Engineer: The target is the Tol-pal system-associated acyl-CoA thioesterase from Pseudomonadota.

Target sequence: MSSGRHSFELRIYYEDTDHGGVVYYANYLKYMERARTEFMRGFGINLDQLQSDAGILFAVTEAHVHYRRPARFNDALSVYSELTHARGARLGFRQTVMRDNEILVEGNINLACIDTQGQARRIPQDVLNKIGQALSPGKETRKQT

Starting binder sequence: MREELEKLVRELAEEFGVKVEPEEDGDDFRFTFEFPNGSRFIETVQSLEDAIRLLRHFIAHPALFELFLRFQ

Folding the sequences together gives this model.
Amino acid sequence: MSSGRHSFELRIYYEDTDHGGVVYYANYLKYMERARTEFMRGFGINLDQLQSDAGILFAVTEAHVHYRRPARFNDALSVYSELTHARGARLGFRQTVMRDNEILVEGNINLACIDTQGQARRIPQDVLNKIGQALSPGKETRKQT
Amino acid sequence: MREELEKLVRELAEEFGVKVEPEEDGDDFRFTFEFPNGSRFIETVQSLEDAIRLLRHFIAHPALFELFLRFQ
Repeated sequence: MSSGRHSFELRIYYEDTDHGGVVYYANYLKYMERARTEFMRGFGINLDQLQSDAGILFAVTEAHVHYRRPARFNDALSVYSELTHARGARLGFRQTVMRDNEILVEGNINLACIDTQGQARRIPQDVLNKIGQALSPGKETRKQT
Repeated sequence: MREELEKLVRELAEEFGVKVEPEEDGDDFRFTFEFPNGSRFIETVQSLEDAIRLLRHFIAHPALFELFLRFQ
């Protein structure tokens, strides 16, 4: 009965922190990227294979990130990822970095499917079929024959 | 302190080619980062001290955001 919300777990080490003992802000972007990679892997999509077989990759085009509270050495974090849209050449995630029940960072991440020359490419249909299971039911009600 | 913020914005543009447009909205400090490849990050913190820390962290770890932005 659990929701299908993906989580990626990590622990903060000294290498993640500045001299003041807080995680570098840029590292949260790194954690969110790892979480998205594992999200896709969980749906059977290996991004290295996608690049080698189809010559495509996903690149962030826009990100909105709100840093509310810092993480510190030895914190155990969960990065929750939710697919917000996937259509045409565009893919989007809402991601939240949490310590227990406390929200530390929130992000809305928009990506484009591109080729090795940086040109927009449609997301392959087999990718859309696999990840479409993660979209809200309202987005799936528009079916076709 | 705001002079330090302006210095850091100039440093990002000159050394890394990253255009940063700061904006204040109540207690929020919002930064729109524009990267050479056209990607945009809008990052929000809630104090001037955190704003300076945010920019210093980006300067200290420029390779991380390039990796994040260029490939998944």

Analyst: All structures and binding outcomes here are computed predictions, not measurements.

Engineer: Binder Asp50, in the second helix, only grazes target Tyr25. What's Asp50 to Leu likely to do to binding?

Analyst: Likely diminish it. Leucine makes no closer contact, and binder Val45 loses its packing on target Tyr25, which may outweigh small gains elsewhere.

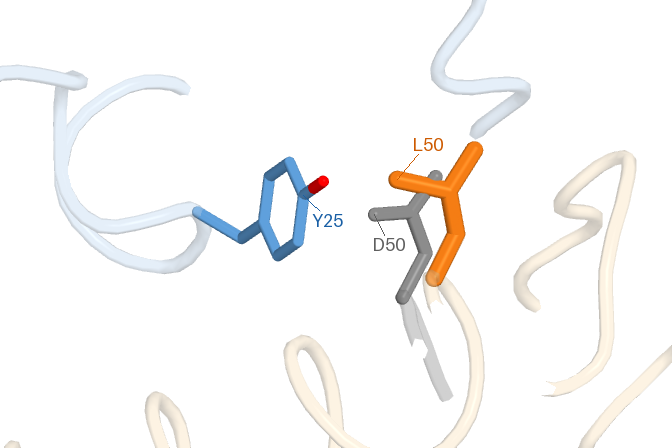
Asp50 to Leu near target Tyr25, with the old side chain gray, the new one orange and target residues blue. Dashes in these pictures mark polar contacts in a single prediction; the description keeps to bonds found in a majority of the models.

Engineer: Binder Gln46, in a loop, brushes target Tyr67 and Arg68. How does Gln46 to Glu rank against the starting design?

Analyst: The mutant is predicted to bind more strongly and becomes the best design so far. Glutamate forms a salt bridge with target Arg68, and hydrogen-bonds to and packs against target His66. A negative charge seems to suit this basic patch.

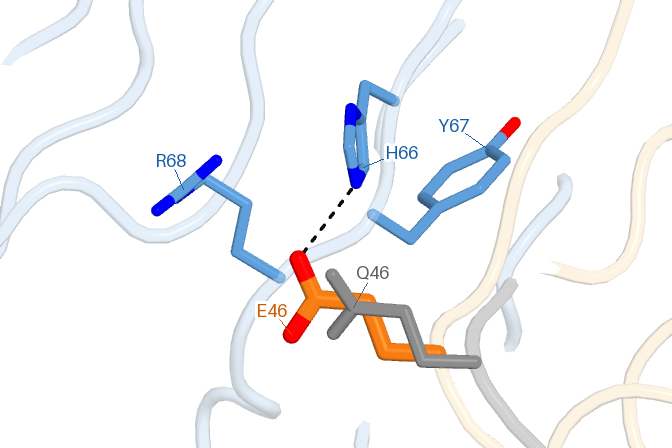
Gln46 to Glu with target His66, Tyr67 and Arg68.

Engineer: Would a mutant with Ile42 to Leu, Val45 to Leu, Glu46 to Arg and Phe65 to Trp be preferred? Binder Ile42 pairs its backbone with target Ala63 and Val65, binder Val45 contacts target Tyr25 and Tyr67, Glu46 makes that salt bridge, and Phe65 has no stable contact.

Analyst: No, predicted binding is far weaker. The leucines keep the old contacts and tryptophan adds none, while the new arginine loses the bridge and sits near target Arg69. Repulsion is plausible, though no substitution is isolated.

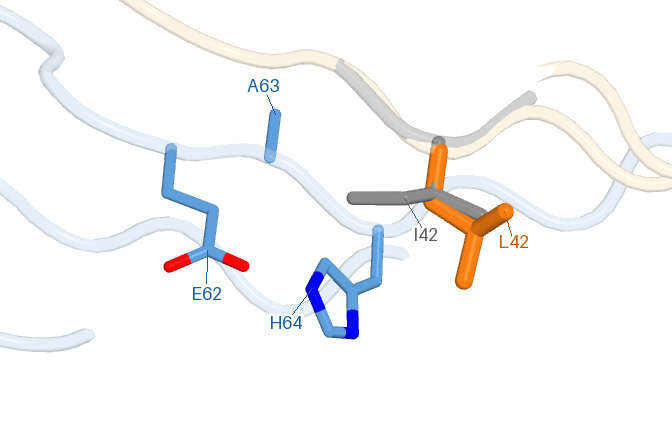
Ile42 to Leu with target Glu62, Ala63 and His64.

Engineer: Binder Val45, on the third strand, rests against target Tyr25 and Tyr67. What should Val45 to Ile do to binding?

Analyst: Probably weaken it. Isoleucine touches the same tyrosines, but binder Phe41 loses target Val60. The extra bulk may nudge the strand out of place.

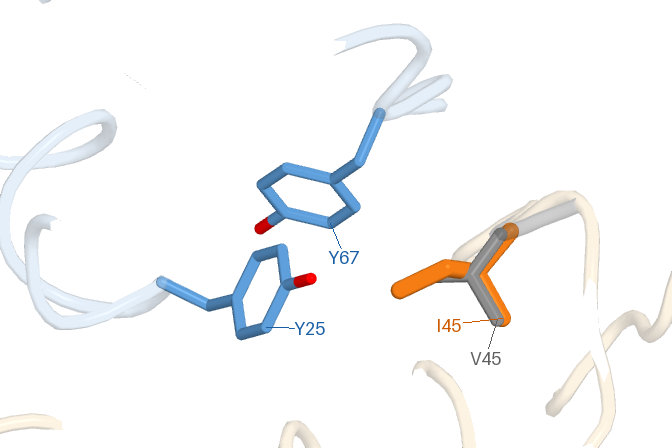
Val45 to Ile with target Tyr25 and Tyr67.

Engineer: Binder Leu64, in the third helix, leans on target Lys30. Which binds more strongly, Leu64 to Ala or the best design so far?

Analyst: Neither; the predictions look equivalent. Alanine touches target Ala26 instead, so the long side chain seems dispensable. Leu64 stays for now.

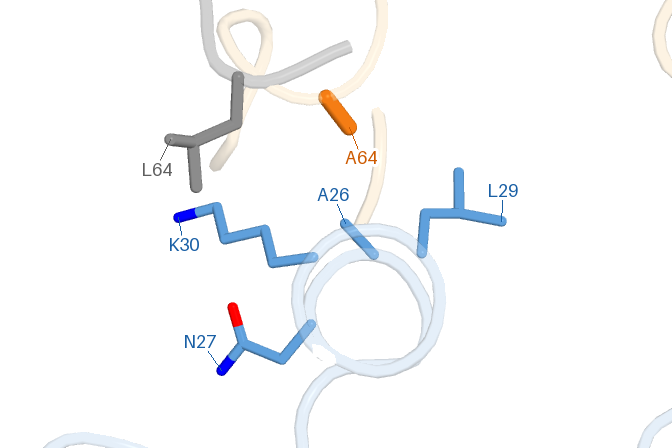
Leu64 to Ala with target Ala26, Asn27, Leu29 and Lys30.

Engineer: Would you prefer Asp50 to Ala, Phe58 to Leu, His61 to Val and Phe71 to Leu together? In that order, the old residues graze target Tyr25 and pack against target Ala26 and Leu29, Tyr24, and Leu57.

Analyst: No, neither design is predicted to bind better. Binder Leu58 has no lasting contact, Leu71 only skims target Ala59, and the other substitutions preserve their contacts. A new hydrogen bond from binder Arg53 to target Tyr25 may offset the losses.

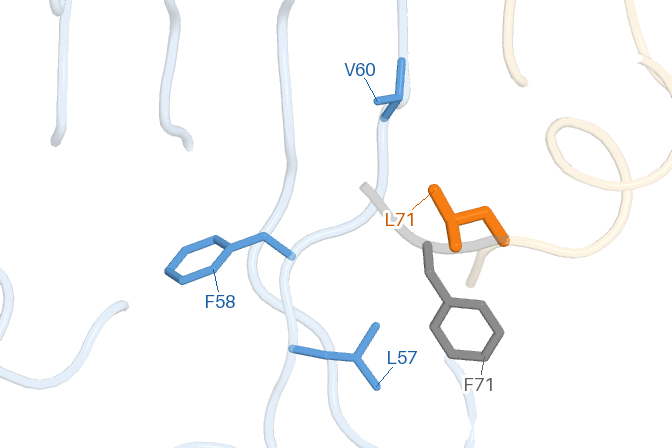
Phe71 to Leu with target Leu57, Phe58 and Val60.

Engineer: Binder Ala60, ending the second helix, has no consistent target contact. How is Ala60 to Lys likely to affect binding?

Analyst: Likely not at all. Lysine just reaches target Tyr24, probably too lightly to matter.

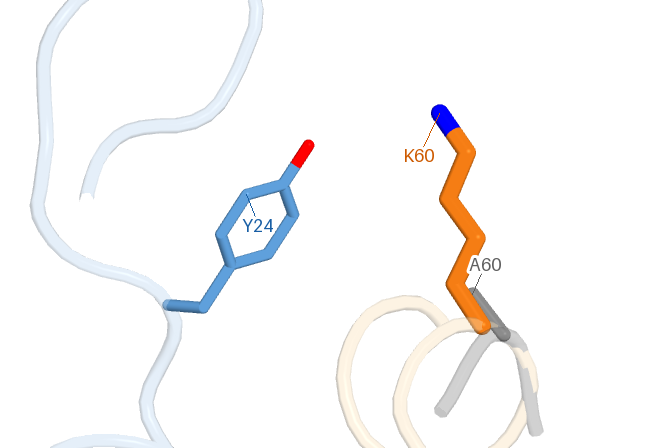
Ala60 to Lys near target Tyr24.

Engineer: Binder Asp50 still only skims target Tyr25. Where does Asp50 to Met rank?

Analyst: Its predicted binding is about level with the best design so far. Methionine lies against target Tyr25, Tyr67 and Arg68, but binder Val45 loses target Tyr25 and binder Phe58 loses target Leu29. The gains and losses may cancel.

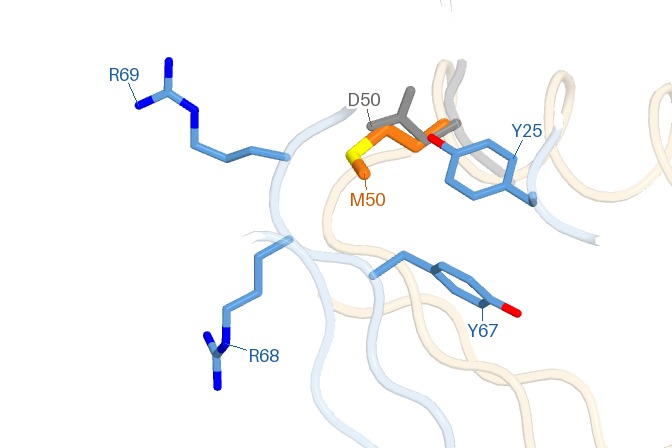
Asp50 to Met with target Tyr25, Tyr67, Arg68 and Arg69.

Engineer: Would Ile42 to Thr, Leu54 to Glu, Leu64 to Thr and Leu69 to Phe be preferred? Binder Ile42 touches target His64, binder Leu54 meets target Tyr25 and Tyr67, and binder Leu64 meets target Lys30. Binder Leu69 has no regular contact.

Analyst: No, the best design so far is expected to bind far better. The threonines keep the old contacts and phenylalanine adds none, but binder Glu54 loses target Tyr67, as does the hydrogen bond from binder Glu43. Burying a charge beside aromatic rings could be costly, though the other substitutions may contribute.

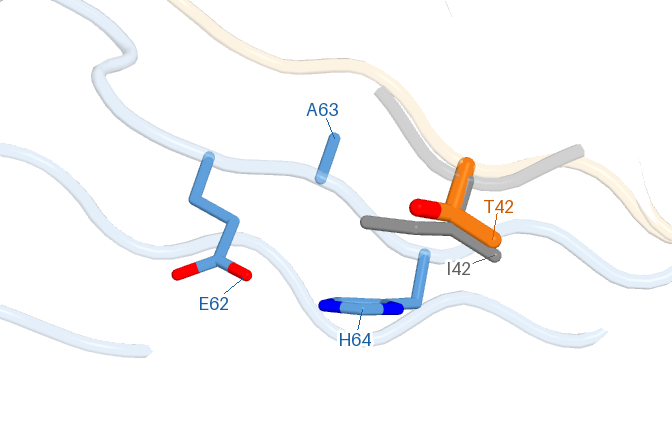
Ile42 to Thr with target Glu62, Ala63 and His64.

Engineer: Binder Arg40 pairs its backbone with target Thr61 and Ala63 and forms a salt bridge with target Glu62. What's Arg40 to Gln likely to do?

Analyst: Likely reduce binding. The backbone hydrogen bonds survive, but neutral glutamine cannot make the salt bridge. That suggests the charge adds something beyond strand pairing.

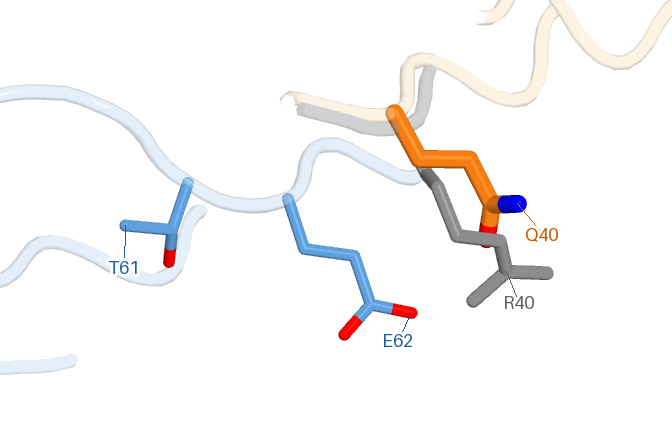
Arg40 to Gln with target Thr61 and Glu62.

Engineer: How do Phe41 to Leu, Ile42 to Val, Leu64 to Ala and Leu67 to Gln rank together? Binder Phe41 contacts target Val60 and Ala63, while binder Ile42 and Leu64 touch target His64 and Lys30 respectively. Binder Leu67 has no persistent contact.

Analyst: The mutant appears stronger in the prediction, so all these substitutions carry forward. Binder Leu41 meets target Leu29 and Ala63, binder Val42 keeps the strand pairing, and binder Ala64 touches target Ala26. Binder Gln67 hydrogen-bonds to target Arg36 and packs against target Val60. Binder Phe68 also gains target Ala63, and binder Gln72 pairs its backbone with target Gly118. Smaller side chains may let the third helix settle closer, but no single substitution can take the credit.

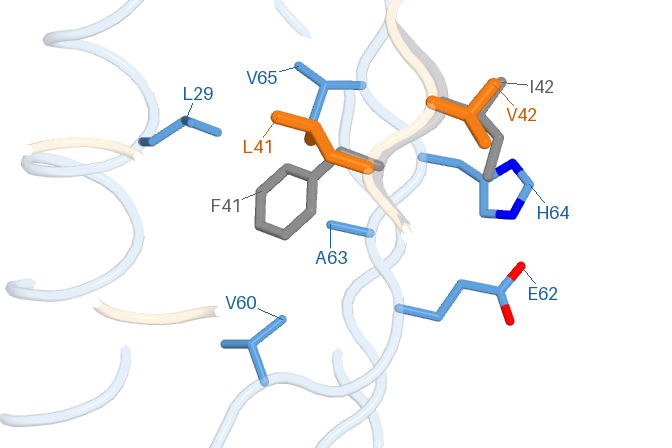
Ile42 to Val and Phe41 to Leu with target Leu29, Val60 and Glu62 through Val65.

Engineer: Would Asp50 to Asn, Leu54 to Val, Ala64 to Asn and Phe68 to Trp be preferred? Binder Asp50 now hydrogen-bonds to target Tyr25. The others, in order, contact target Tyr25 and Tyr67, Ala26, and Val60 and Ala63.

Analyst: No, modelled binding is much weaker. Binder Asn50 keeps the hydrogen bond, Asn64 makes one to target Lys30, and binder Trp68 adds target Leu29. However, binder Val54 loses target Tyr67 and binder Leu41 loses target Leu29. Tryptophan may crowd its neighbor while valine leaves a gap, though the effects can't be separated.

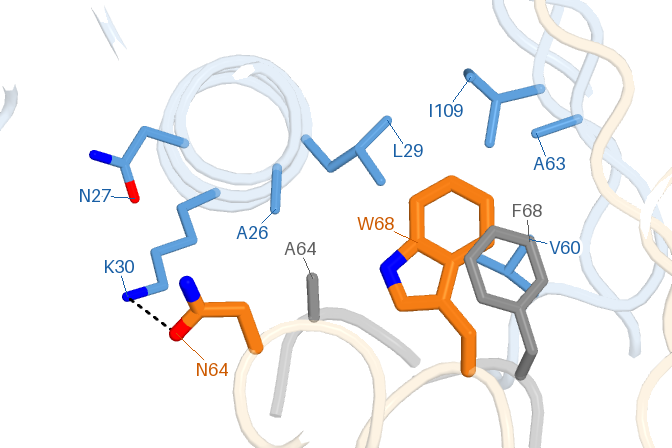
Phe68 to Trp and Ala64 to Asn with target residues including Ala26, Leu29, Lys30, Val60 and Ala63.

Engineer: Binder Ser39, starting the third strand, sits against target Thr61. What would Ser39 to Ala do to binding?

Analyst: Likely nothing. Alanine keeps that contact, so the hydroxyl seems unnecessary. Serine stays.

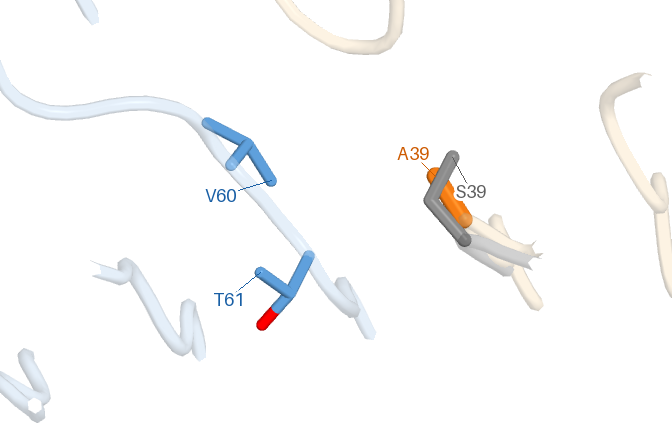
Ser39 to Ala with target Val60 and Thr61.

Engineer: Binder Leu41 touches target Leu29 and Ala63. Which binds more strongly, Leu41 to Val or the best design so far?

Analyst: The best design so far, by prediction. Valine keeps target Ala63 but seems too short to reach target Leu29. Binder Gln67 also loses target Val60, and binder Gln72 loses its backbone pairing with target Gly118.

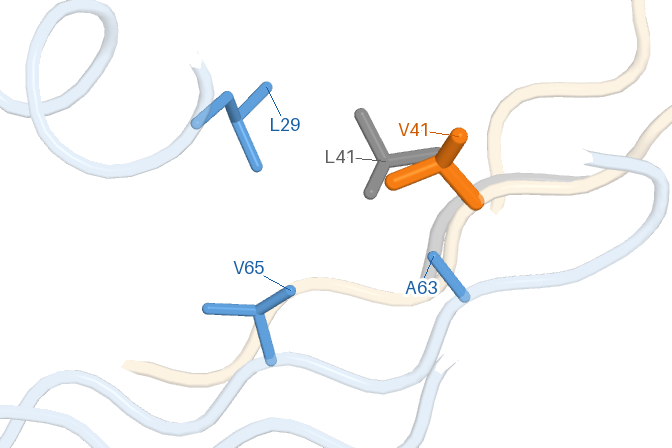
Leu41 to Val with target Leu29, Ala63 and Val65.

Engineer: Binder Ala63, in the third helix, makes no steady contact. Would Ala63 to Glu be preferred?

Analyst: No, their predicted binding is similar. Glutamate forms a salt bridge with target Lys30, but if that pair is exposed, it may gain little over contact with water.

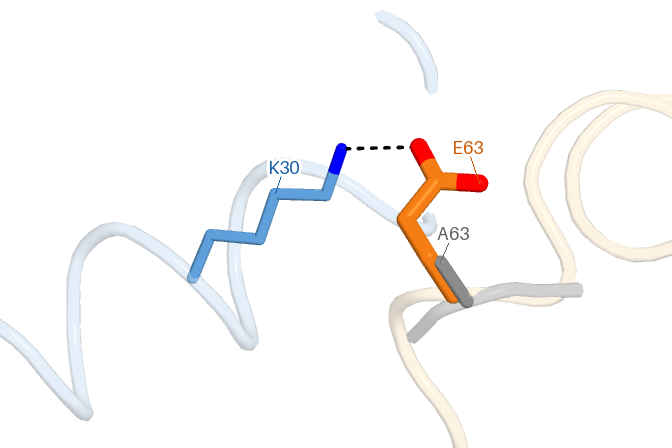
Ala63 to Glu with target Lys30.

Engineer: Binder Phe71, in the tail, lies against target Thr61, Ala112 and Ile114. What's the likely effect of Phe71 to Tyr?

Analyst: Likely no change in binding. Tyrosine keeps only target Ile114, so the exact fit here seems to matter little.

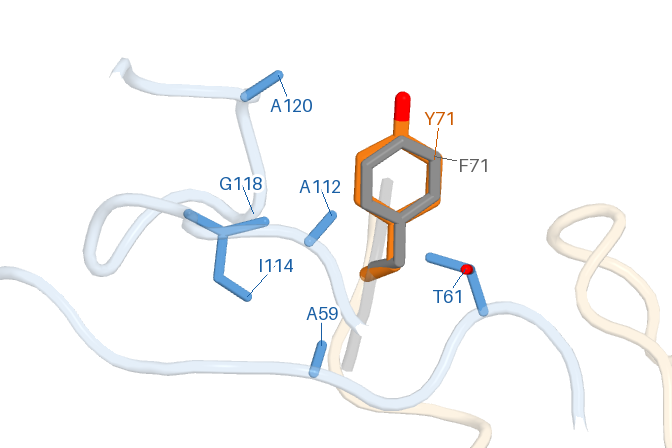
Phe71 to Tyr with target residues including Thr61, Ala112 and Ile114.

Engineer: Rank Thr44 to Ile, His57 to Ser, Phe58 to His and Gln72 to Arg together. Binder Thr44 pairs with target Val65 and Tyr67, and binder His57 hydrogen-bonds to target Asp18 and Tyr25. Binder Phe58 covers target Tyr25, Ala26 and Leu29, and binder Gln72 pairs with target Gly118.

Analyst: The mutant and the best design so far look equivalent in predicted binding. The backbone pairings persist. Binder Ser57 loses target Asp18 but bonds to the backbone of target Ala26, the only contact binder His58 keeps. Binder Arg72 adds a hydrogen bond to the backbone of target Gln117. These trades may balance.

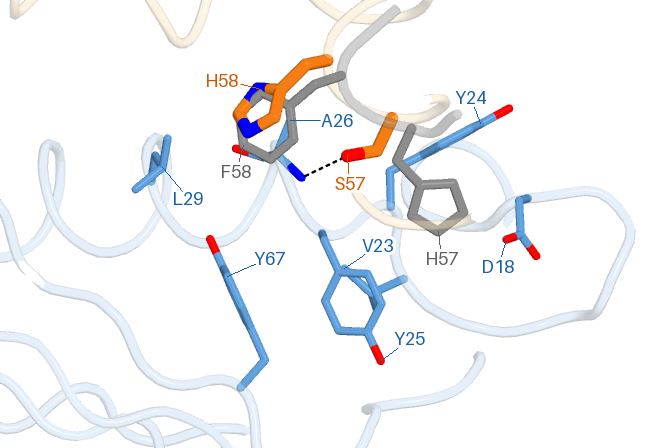
His57 to Ser and Phe58 to His with target residues including Asp18, Tyr24, Tyr25, Ala26 and Leu29.

Engineer: Binder Glu46 engages target His66 and Arg68. Would Glu46 to Val be preferred?

Analyst: No, it's expected to bind less well. Valine only brushes target His66, Tyr67 and Arg68, with neither hydrogen bond nor salt bridge. This again points to the carboxylate.

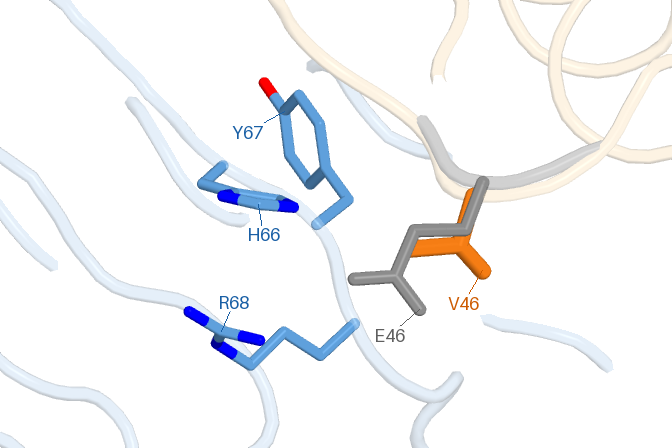
Glu46 to Val with target His66, Tyr67 and Arg68.

Engineer: What are Leu41 to Lys, Thr44 to Asn, Asp50 to Trp and Gln72 to Tyr likely to do? In order, the old residues contact target Leu29 and Ala63, Val65 through Tyr67, Tyr25, and Gly118.

Analyst: Likely diminish binding greatly. The mutant has no reliable predicted placement, so its contacts are unknown. Lysine in a nonpolar site is a suspect, but it isn't isolated.

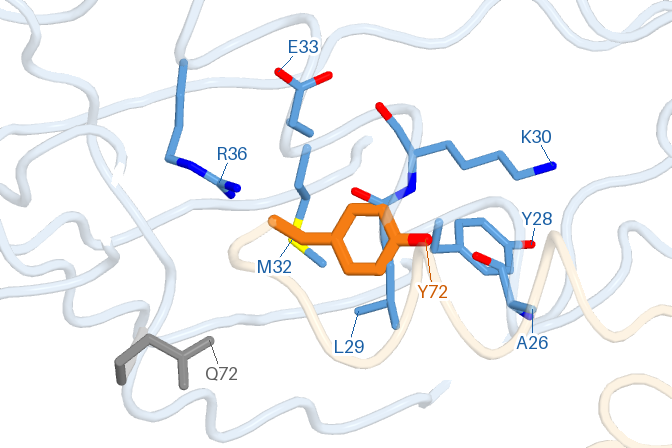
Gln72 to Tyr, with the mutant overlaid on the earlier design's pose, and target residues including Leu29, Glu33 and Arg36.

Engineer: Which design is best overall?

Analyst: The one carrying Phe41 to Leu, Ile42 to Val, Gln46 to Glu, Leu64 to Ala and Leu67 to Gln. Its interface is confidently modelled, and it's predicted to bind far better than the start.

Final binder sequence: MREELEKLVRELAEEFGVKVEPEEDGDDFRFTFEFPNGSRLVETVESLEDAIRLLRHFIAHPAAFEQFLRFQ

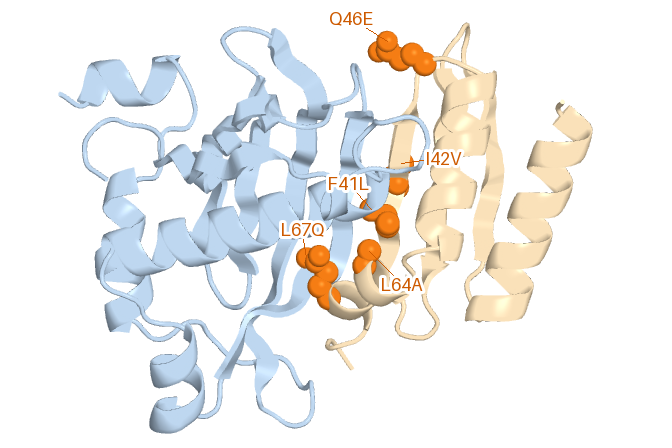
The final complex, with target pale blue, binder pale orange and side chains that differ from the start as orange spheres.

Engineer: What does this target want from a binder?

Analyst: The predictions favor a strand, binder positions 40 to 44, paired with target Thr61 through Tyr67. Complementary charges flank it: binder Arg40 for target Glu62, and binder Glu46 for target Arg68 and His66.

They also favor closely fitted nonpolar side chains: binder Leu41 against target Leu29, and binder Val45 and, less certainly, Leu54 against target Tyr25 and Tyr67. Binder Val42, Ala64 and Gln67 are supported only as a group with Leu41. Binder positions 39, 60, 63 and 71 tolerate the substitutions tried.

The predictions argue against removing either flanking charge, shortening Leu41, enlarging Val45 or putting leucine at binder position 50. More tentatively, they disfavor charges at binder positions 41 and 54.